# Fitting a nanobody to an ArsR family regulator

How does a binder grip a surface where greasy and charged side chains sit side by side? Covering the first sheds water favorably, while covering the second costs energy unless a polar partner is supplied. The target, an ArsR family transcriptional regulator from the TACK group, poses this problem along a helix and neighboring strands.

Target sequence: MRIENMEERWIIRPLHNFLYQLIKNLISKKRVKGMADFITLDEIVHEIRESRLEIDIDEILSNLLKLEAWEYINVTNNGATLEIRLEEGA

Starting nanobody: QVQLVESGGGLVQAGGSLRLSCAASGFTYRIASMAWYRQAPGKEREWVAAIYISFGLIRYADSVKGRFTISRDNAKNTVYLQMNSLKPEDTAVYYCNVIVGRRTRPPDDYWGQGTQVTVSA

All structures and binding changes here are a computational model's predictions, not observations. Residues are numbered sequentially along each chain, without an antibody scheme. Mutations are always in the nanobody, and each variant is compared with the parent, the best design so far.

## 1. A32I and Y52L

Would the A32I, Y52L variant outcompete the parent for the target?

Result: Plausibly not; they are predicted to be evenly matched, so the parent stays. In CDR1, I32 extends alanine's contact with target L65 to A69. In CDR2, L52 still meets target L61 but lacks tyrosine's hydrogen bond to the target D58 backbone. Binder S54 and R59 gain polar links to target E68 and D58, while R59 leaves target I57 and binder D109 loses its salt bridge to target K66. Gains and losses may cancel.

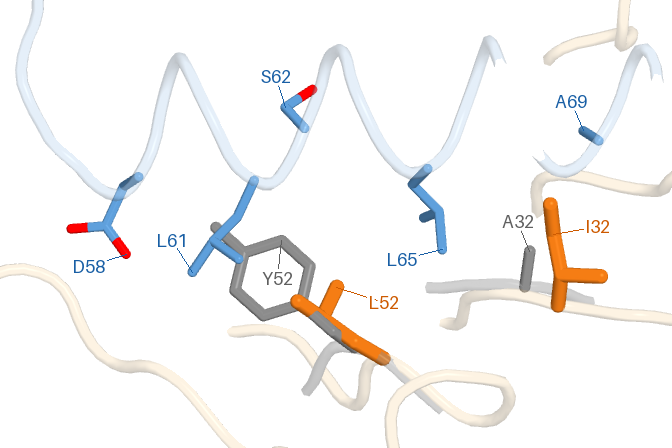
A32I and Y52L near target D58, L61, L65 and A69, with old side chains gray, new ones orange and target residues blue. These views use one predicted model apiece and draw its polar contacts as dashes; only those that persist from model to model count as bonds in the text.

## 2. Y52N and G56P

Is the Y52N, G56P variant predicted to be the better binder?

Result: No, it is predicted to be far worse, with no reliable placement on the target. Asparagine removes the ring lying against target L61. Proline restricts the CDR2 backbone where glycine grazes target N77. Either could unsettle the loop.

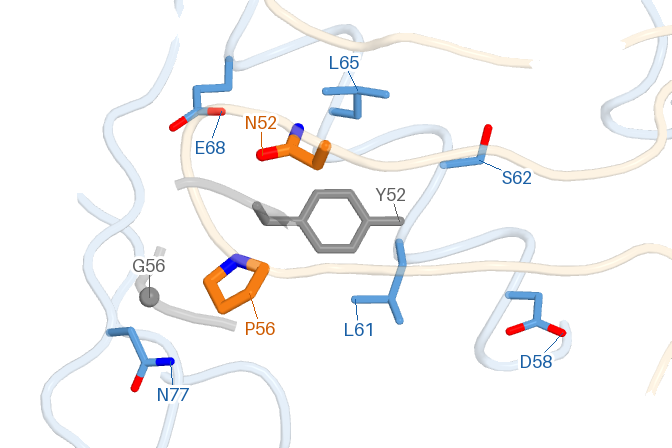
Y52N and G56P near target D58, L61 and N77.

## 3. F55T and L57W

What would you expect F55T and L57W to do to binding?

Result: Probably weaken it greatly, and the model finds no convincing complex. In the parent, F55 nestles among target L61, L64, L65, E68, V75 and L82, with binder L57 alongside on L61 and L82. Threonine probably underfills this largely nonpolar pocket, while tryptophan may crowd its edge.

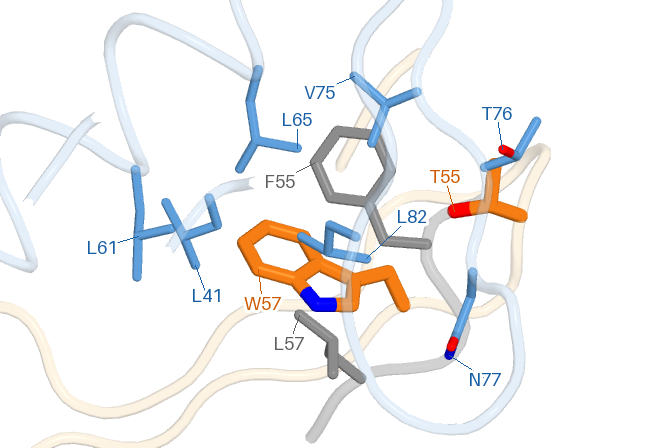
F55T and L57W near target L61, L65, V75 and L82.

## 4. F55Y and R59I

Would the F55Y, R59I variant outcompete the parent?

Result: No, it is predicted to lose heavily, and its position is uncertain. Tyrosine adds a hydroxyl that may find no partner among the target's leucines and V75. Isoleucine shortens the CDR2 side chain that reaches target I57 and removes a positive charge near target D58. The blame cannot be divided.

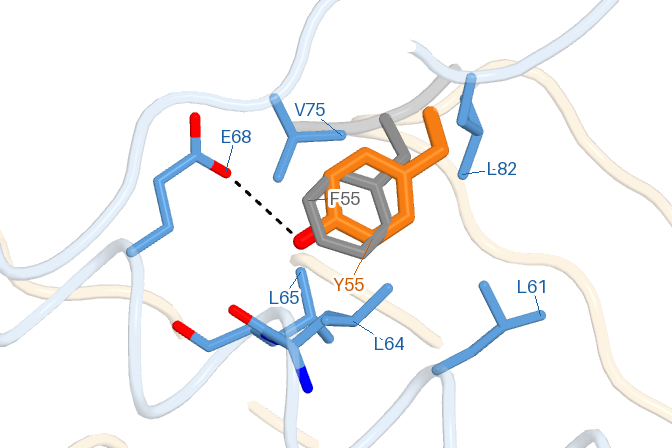
F55Y among target L61, L64, L65, E68, V75 and L82.

## 5. A32L and Y52E

Is the A32L, Y52E variant predicted to bind better?

Result: No, far worse, with no dependable binding geometry. Leucine adds bulk against target L65. Glutamate replaces the ring covering target L61 with a negative charge near target D58, so repulsion is a plausible cause.

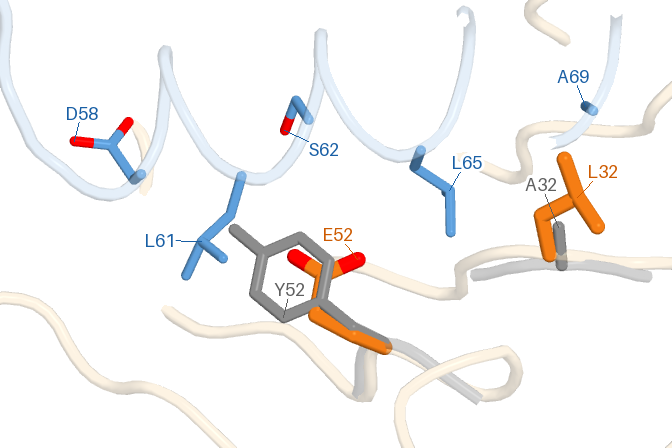
Y52E and A32L near target D58, L61, L65 and A69, with the variant laid onto the earlier design's pose.

## 6. G101L and R102F

What would you expect G101L and R102F to do to binding?

Result: Probably strengthen it, the model says, and this variant becomes the parent. The contacts do not explain why. In CDR3, L101 only brushes target A69, as glycine does, and F102 gives up arginine's glancing contact with target A69 and W70. Binder R103 even loses its salt bridge to target E71. Replacing a flexible glycine might help settle the loop.

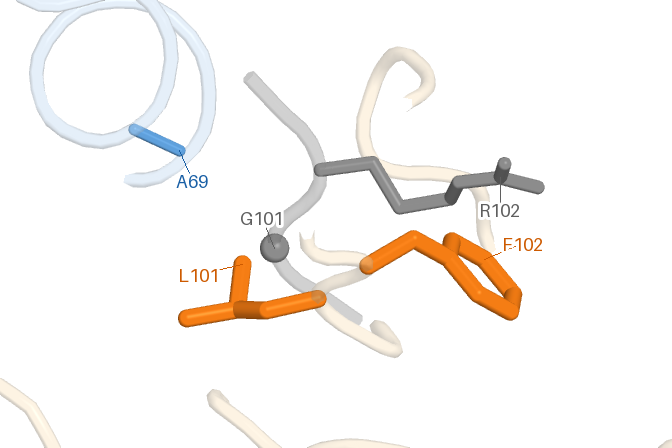
G101L and R102F near target A69, with the old binder laid onto the new pose.

## 7. S33I and T104V

Would the S33I, T104V variant outcompete the parent?

Result: No, it is expected to lose by a wide margin, and no trustworthy complex emerges. S33 in CDR1 just reaches target L65, and branched isoleucine may not fit there. T104 in CDR3 has no lasting target contact, so any harm from valine might come through loop shape.

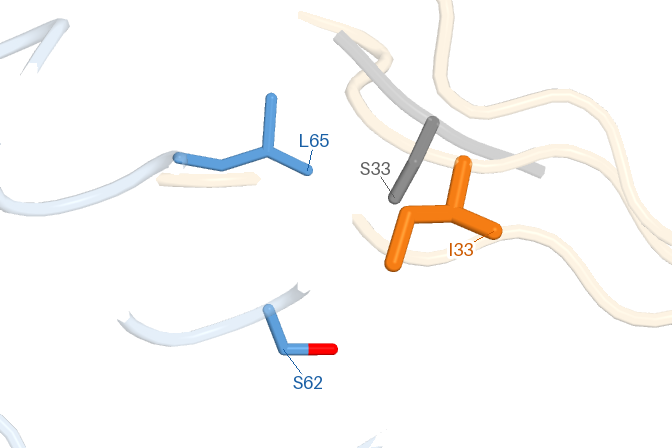
S33I near target S62 and L65.

## 8. Y52L and T104I

Is the Y52L, T104I variant predicted to be the better binder?

Result: No, it is predicted to be much worse and cannot be placed reliably. In this parent, Y52 covers target L61 and L65, which leucine may do less well. Yet Y52L is tolerated in variant 1, so the different background or the greasy side chain at binder position 104 may matter.

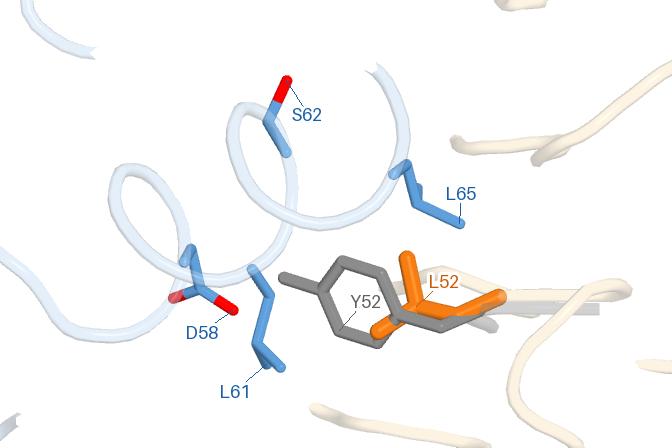
Y52L near target D58, L61, S62 and L65.

## 9. T104N and R105G

What would you expect T104N and R105G to do to binding?

Result: Probably nothing; the prediction is level and the parent stays. Neither new CDR3 residue holds on to the target. Glycine removes a positive charge close to target R9, with no evident net benefit. Position 104 accepts polar asparagine here, whereas both nonpolar replacements appear in variants that fare badly.

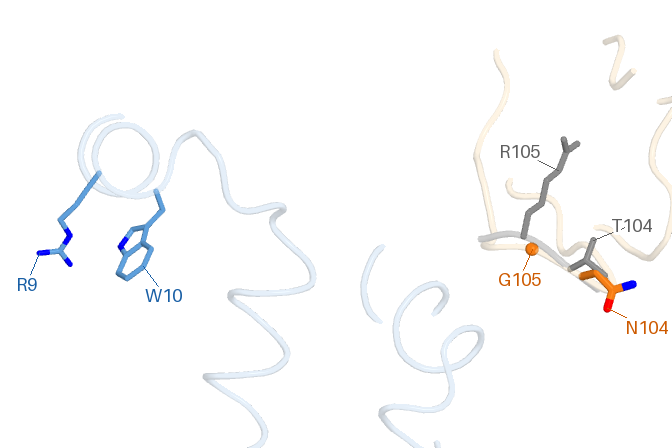
R105G and T104N near target R9 and W10.

## 10. Y52K and F55W

Would the Y52K, F55W variant outcompete the parent?

Result: Plausibly not; the model has them even, and neither mutation is kept. K52 leaves target L65 but still lies along L61, adding a salt bridge to D58 and a hydrogen bond to S62. W55 keeps phenylalanine's pocket contacts and hydrogen-bonds to target E68. Binder W47 replaces R59 against target I57, and binder G56 loses its backbone bond to target N77. The new polar bonds may merely repay these losses and the cost of shedding water.

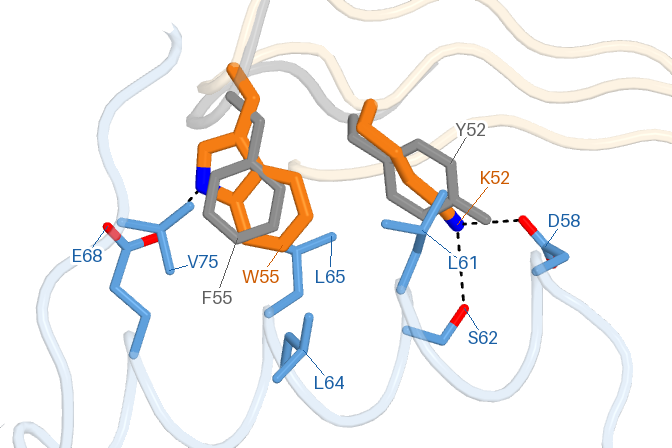
F55W and Y52K near target D58, L61, S62, L65 and E68.

## 11. Y52F and R105N

Is the Y52F, R105N variant predicted to bind better?

Result: No, it is predicted to be worse. F52 covers target L61 and L65 as tyrosine does, and N105 removes the like charge near target R9 without gaining a partner. The backbone hydrogen bond from binder G56 to target N77 disappears, but variant 10 loses it too, so the contacts leave the decline largely unexplained.

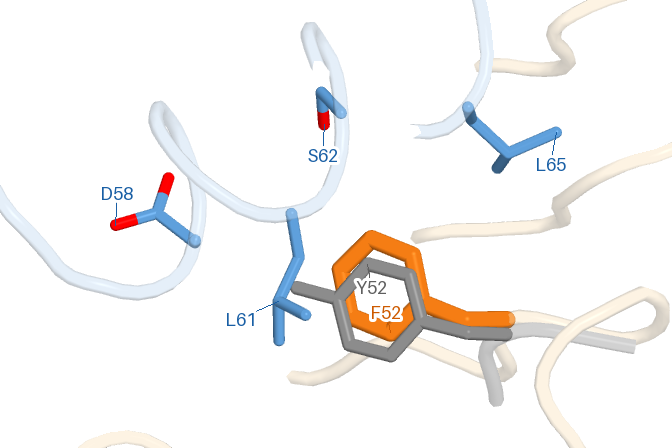
Y52F near target D58, L61, S62 and L65.

## 12. L57H and I99E

What would you expect L57H and I99E to do to binding?

Result: Probably weaken it sharply, with no credible docked arrangement in the model. Binder L57 rests on target L61, and I99 in CDR3 on target S62. Both become polar, and the cost of burying them may outweigh any attraction between glutamate and nearby target K66.

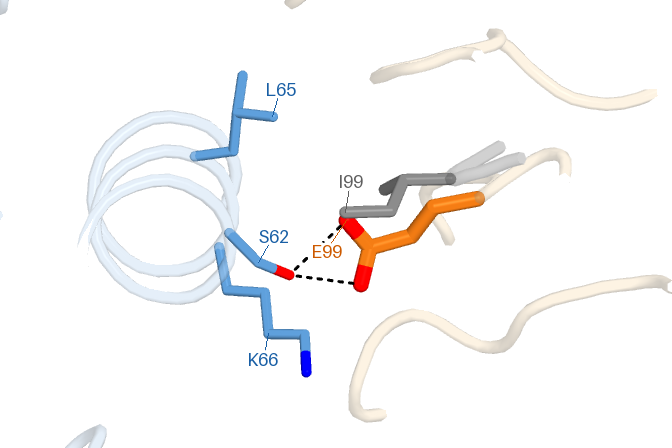
I99E near target S62, L65 and K66.

## 13. Y52R and L101S

Would the Y52R, L101S variant outcompete the parent?

Result: No, it is predicted to fall far behind, without a well-defined complex. Arginine puts a broad charged group where tyrosine covers target L61 and L65. Charge alone is an unlikely explanation, since lysine is tolerated in variant 10. Serine also removes the leucine near target A69, which may contribute.

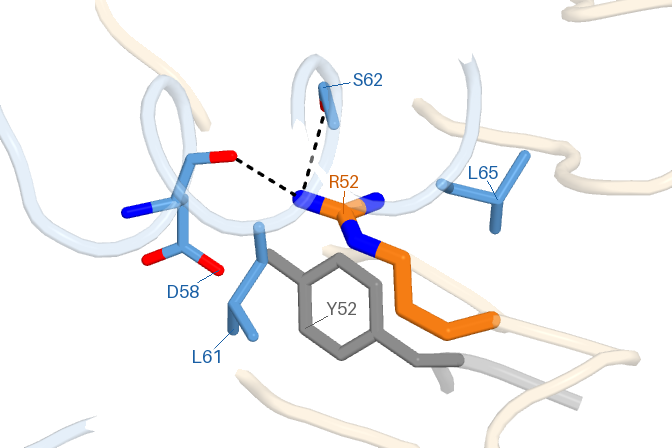
Y52R near target D58, L61, S62 and L65.

## 14. A32L and G56N

Is the A32L, G56N variant predicted to be the better binder?

Result: Yes, predicted better, and it becomes the parent. L32 lightly touches target L65 and A69, in place of alanine's firmer contact with L65. N56 preserves glycine's backbone hydrogen bond to target N77. Binder S54 gains a hydrogen bond to target E68, and binder L101 settles against target A69 as P107 leaves it. The loops may simply seat better, though neither mutation can be credited alone. The success of A32L here points to Y52E as the likelier problem in variant 5.

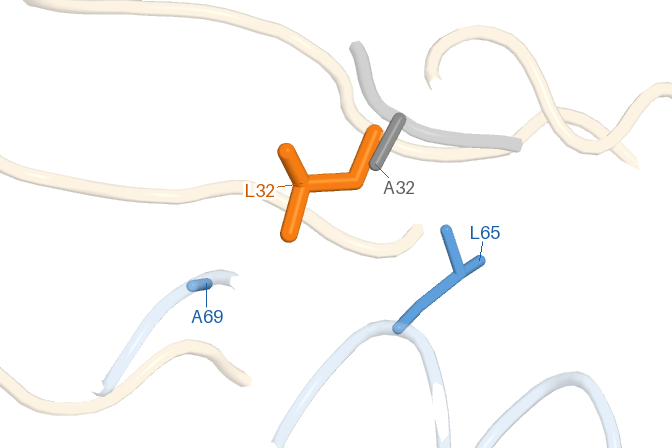
A32L near target L65 and A69.

## 15. T28G and D108E

What would you expect T28G and D108E to do to binding?

Result: Probably nothing, by this prediction, so the parent stays. Position 28 in CDR1 and position 108 in CDR3 make no persistent target contact before or after, which fits their tolerating a lost side chain and a longer acid.

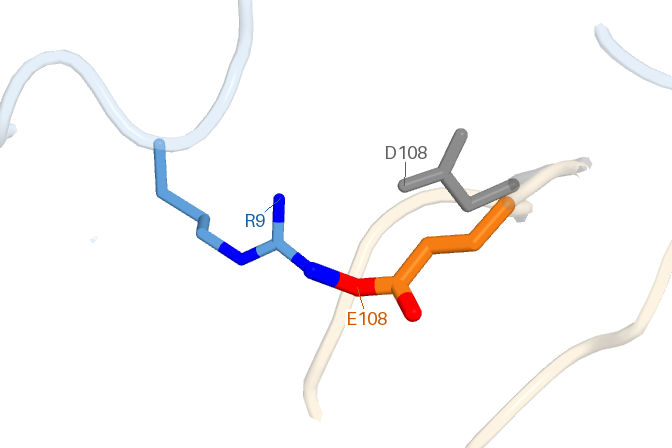
D108E near target R9, with the old binder laid onto the new pose.

## 16. R59H and P107Q

Would the R59H, P107Q variant outcompete the parent?

Result: Plausibly not; the predicted tie leaves the parent in place. H59 keeps arginine's contact with target I57, while Q107 abandons proline's hold on target K66 and W70. Binder I99 and D109 also release K66, and L101 releases target A69. New contacts from binder W47, L57 and P106 to target I57, L82 and K66, respectively, may compensate.

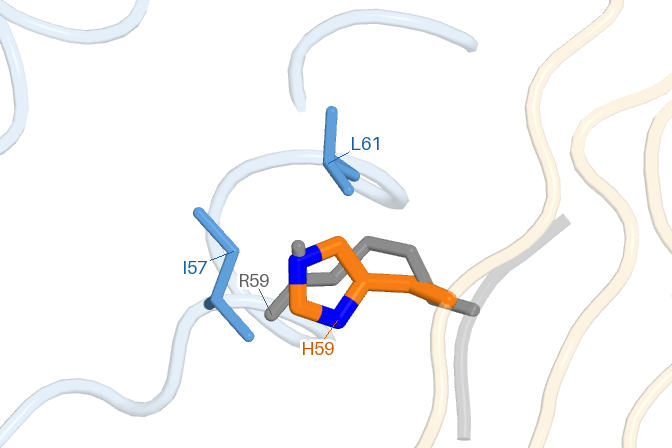
R59H near target I57 and L61.

## 17. Y29F and D108E

Is the Y29F, D108E variant predicted to bind better?

Result: No, it is predicted to be comparable and is not kept. Dropping a hydroxyl in CDR1 and lengthening an acid in CDR3 are conservative changes, and neither position steadily engages the target.

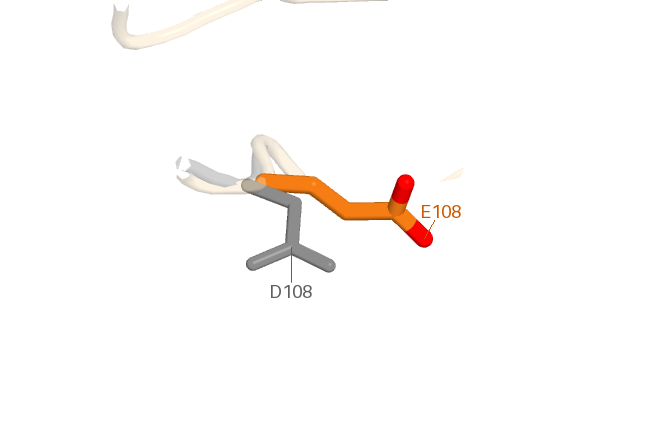
D108E, with no target residue close enough to be drawn.

## 18. Y52H and P106Y

What would you expect Y52H and P106Y to do to binding?

Result: Probably weaken it greatly in the model, so the parent stays. H52 still meets target L61 and L65, and Y106 extends proline's contact with target W70 to H16 and K66. Binder S54 loses its hydrogen bond to target E68. Despite the broader contact, a more polar ring on the leucines or a CDR3 loosened by losing proline could be costly.

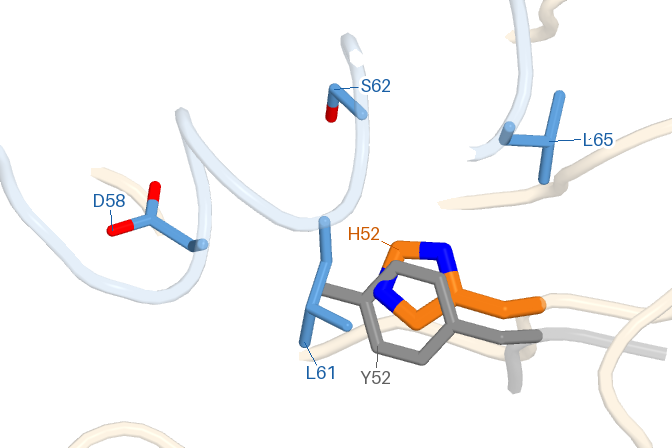
Y52H near target D58, L61, S62 and L65.

## What this target wants

The best design is variant 14, carrying A32L, G56N, G101L and R102F. It is predicted to bind far better than the start, with moderate confidence in the modelled interface.

Final nanobody: QVQLVESGGGLVQAGGSLRLSCAASGFTYRILSMAWYRQAPGKEREWVAAIYISFNLIRYADSVKGRFTISRDNAKNTVYLQMNSLKPEDTAVYYCNVIVLFRTRPPDDYWGQGTQVTVSA

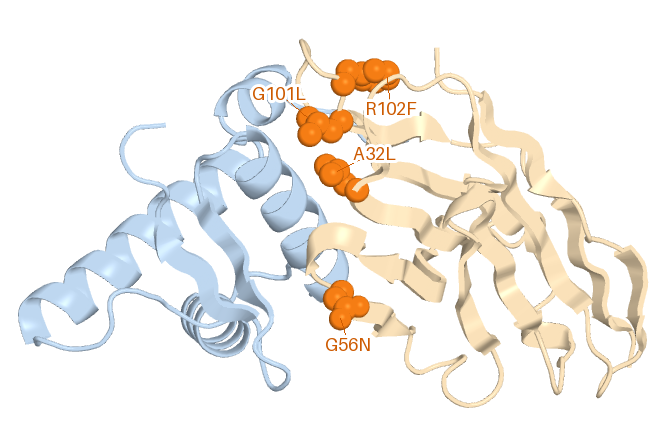
The final complex, with the target pale blue, the binder pale orange and side chains that differ from the start as orange spheres.

The predictions favor a hydrophobic core in CDR2. Binder position 55 suits phenylalanine, or tryptophan alongside K52, in the pocket of target L61, L64, L65, V75 and L82. Tyrosine at 52 and leucine at 57 cover the adjoining leucine surface, and no variant replacing Y52 comes out ahead.

Around that core, the favored design uses hydrogen bonds from binder S54 to target E68 and from the backbones of 55 and 56 to target N77. Framework W47 lies against target D58, and arginine or histidine at 59 reaches target I57. CDR3 supplies nonpolar I99, L101, P106 and P107 along target S62, K66, A69 and W70, with an acid at 109 paired to K66. Leucine at 32 and phenylalanine at 102 accompany the predicted gains despite little direct contact.

Because every mutation comes with a partner, the warnings are inferences. The predictions argue against threonine or tyrosine at binder position 55, an acid at 52 or 99, proline at 56, histidine or tryptophan at 57, and branched nonpolar side chains at 33 or 104. They also show that added contacts or salt bridges need not mean stronger modelled binding.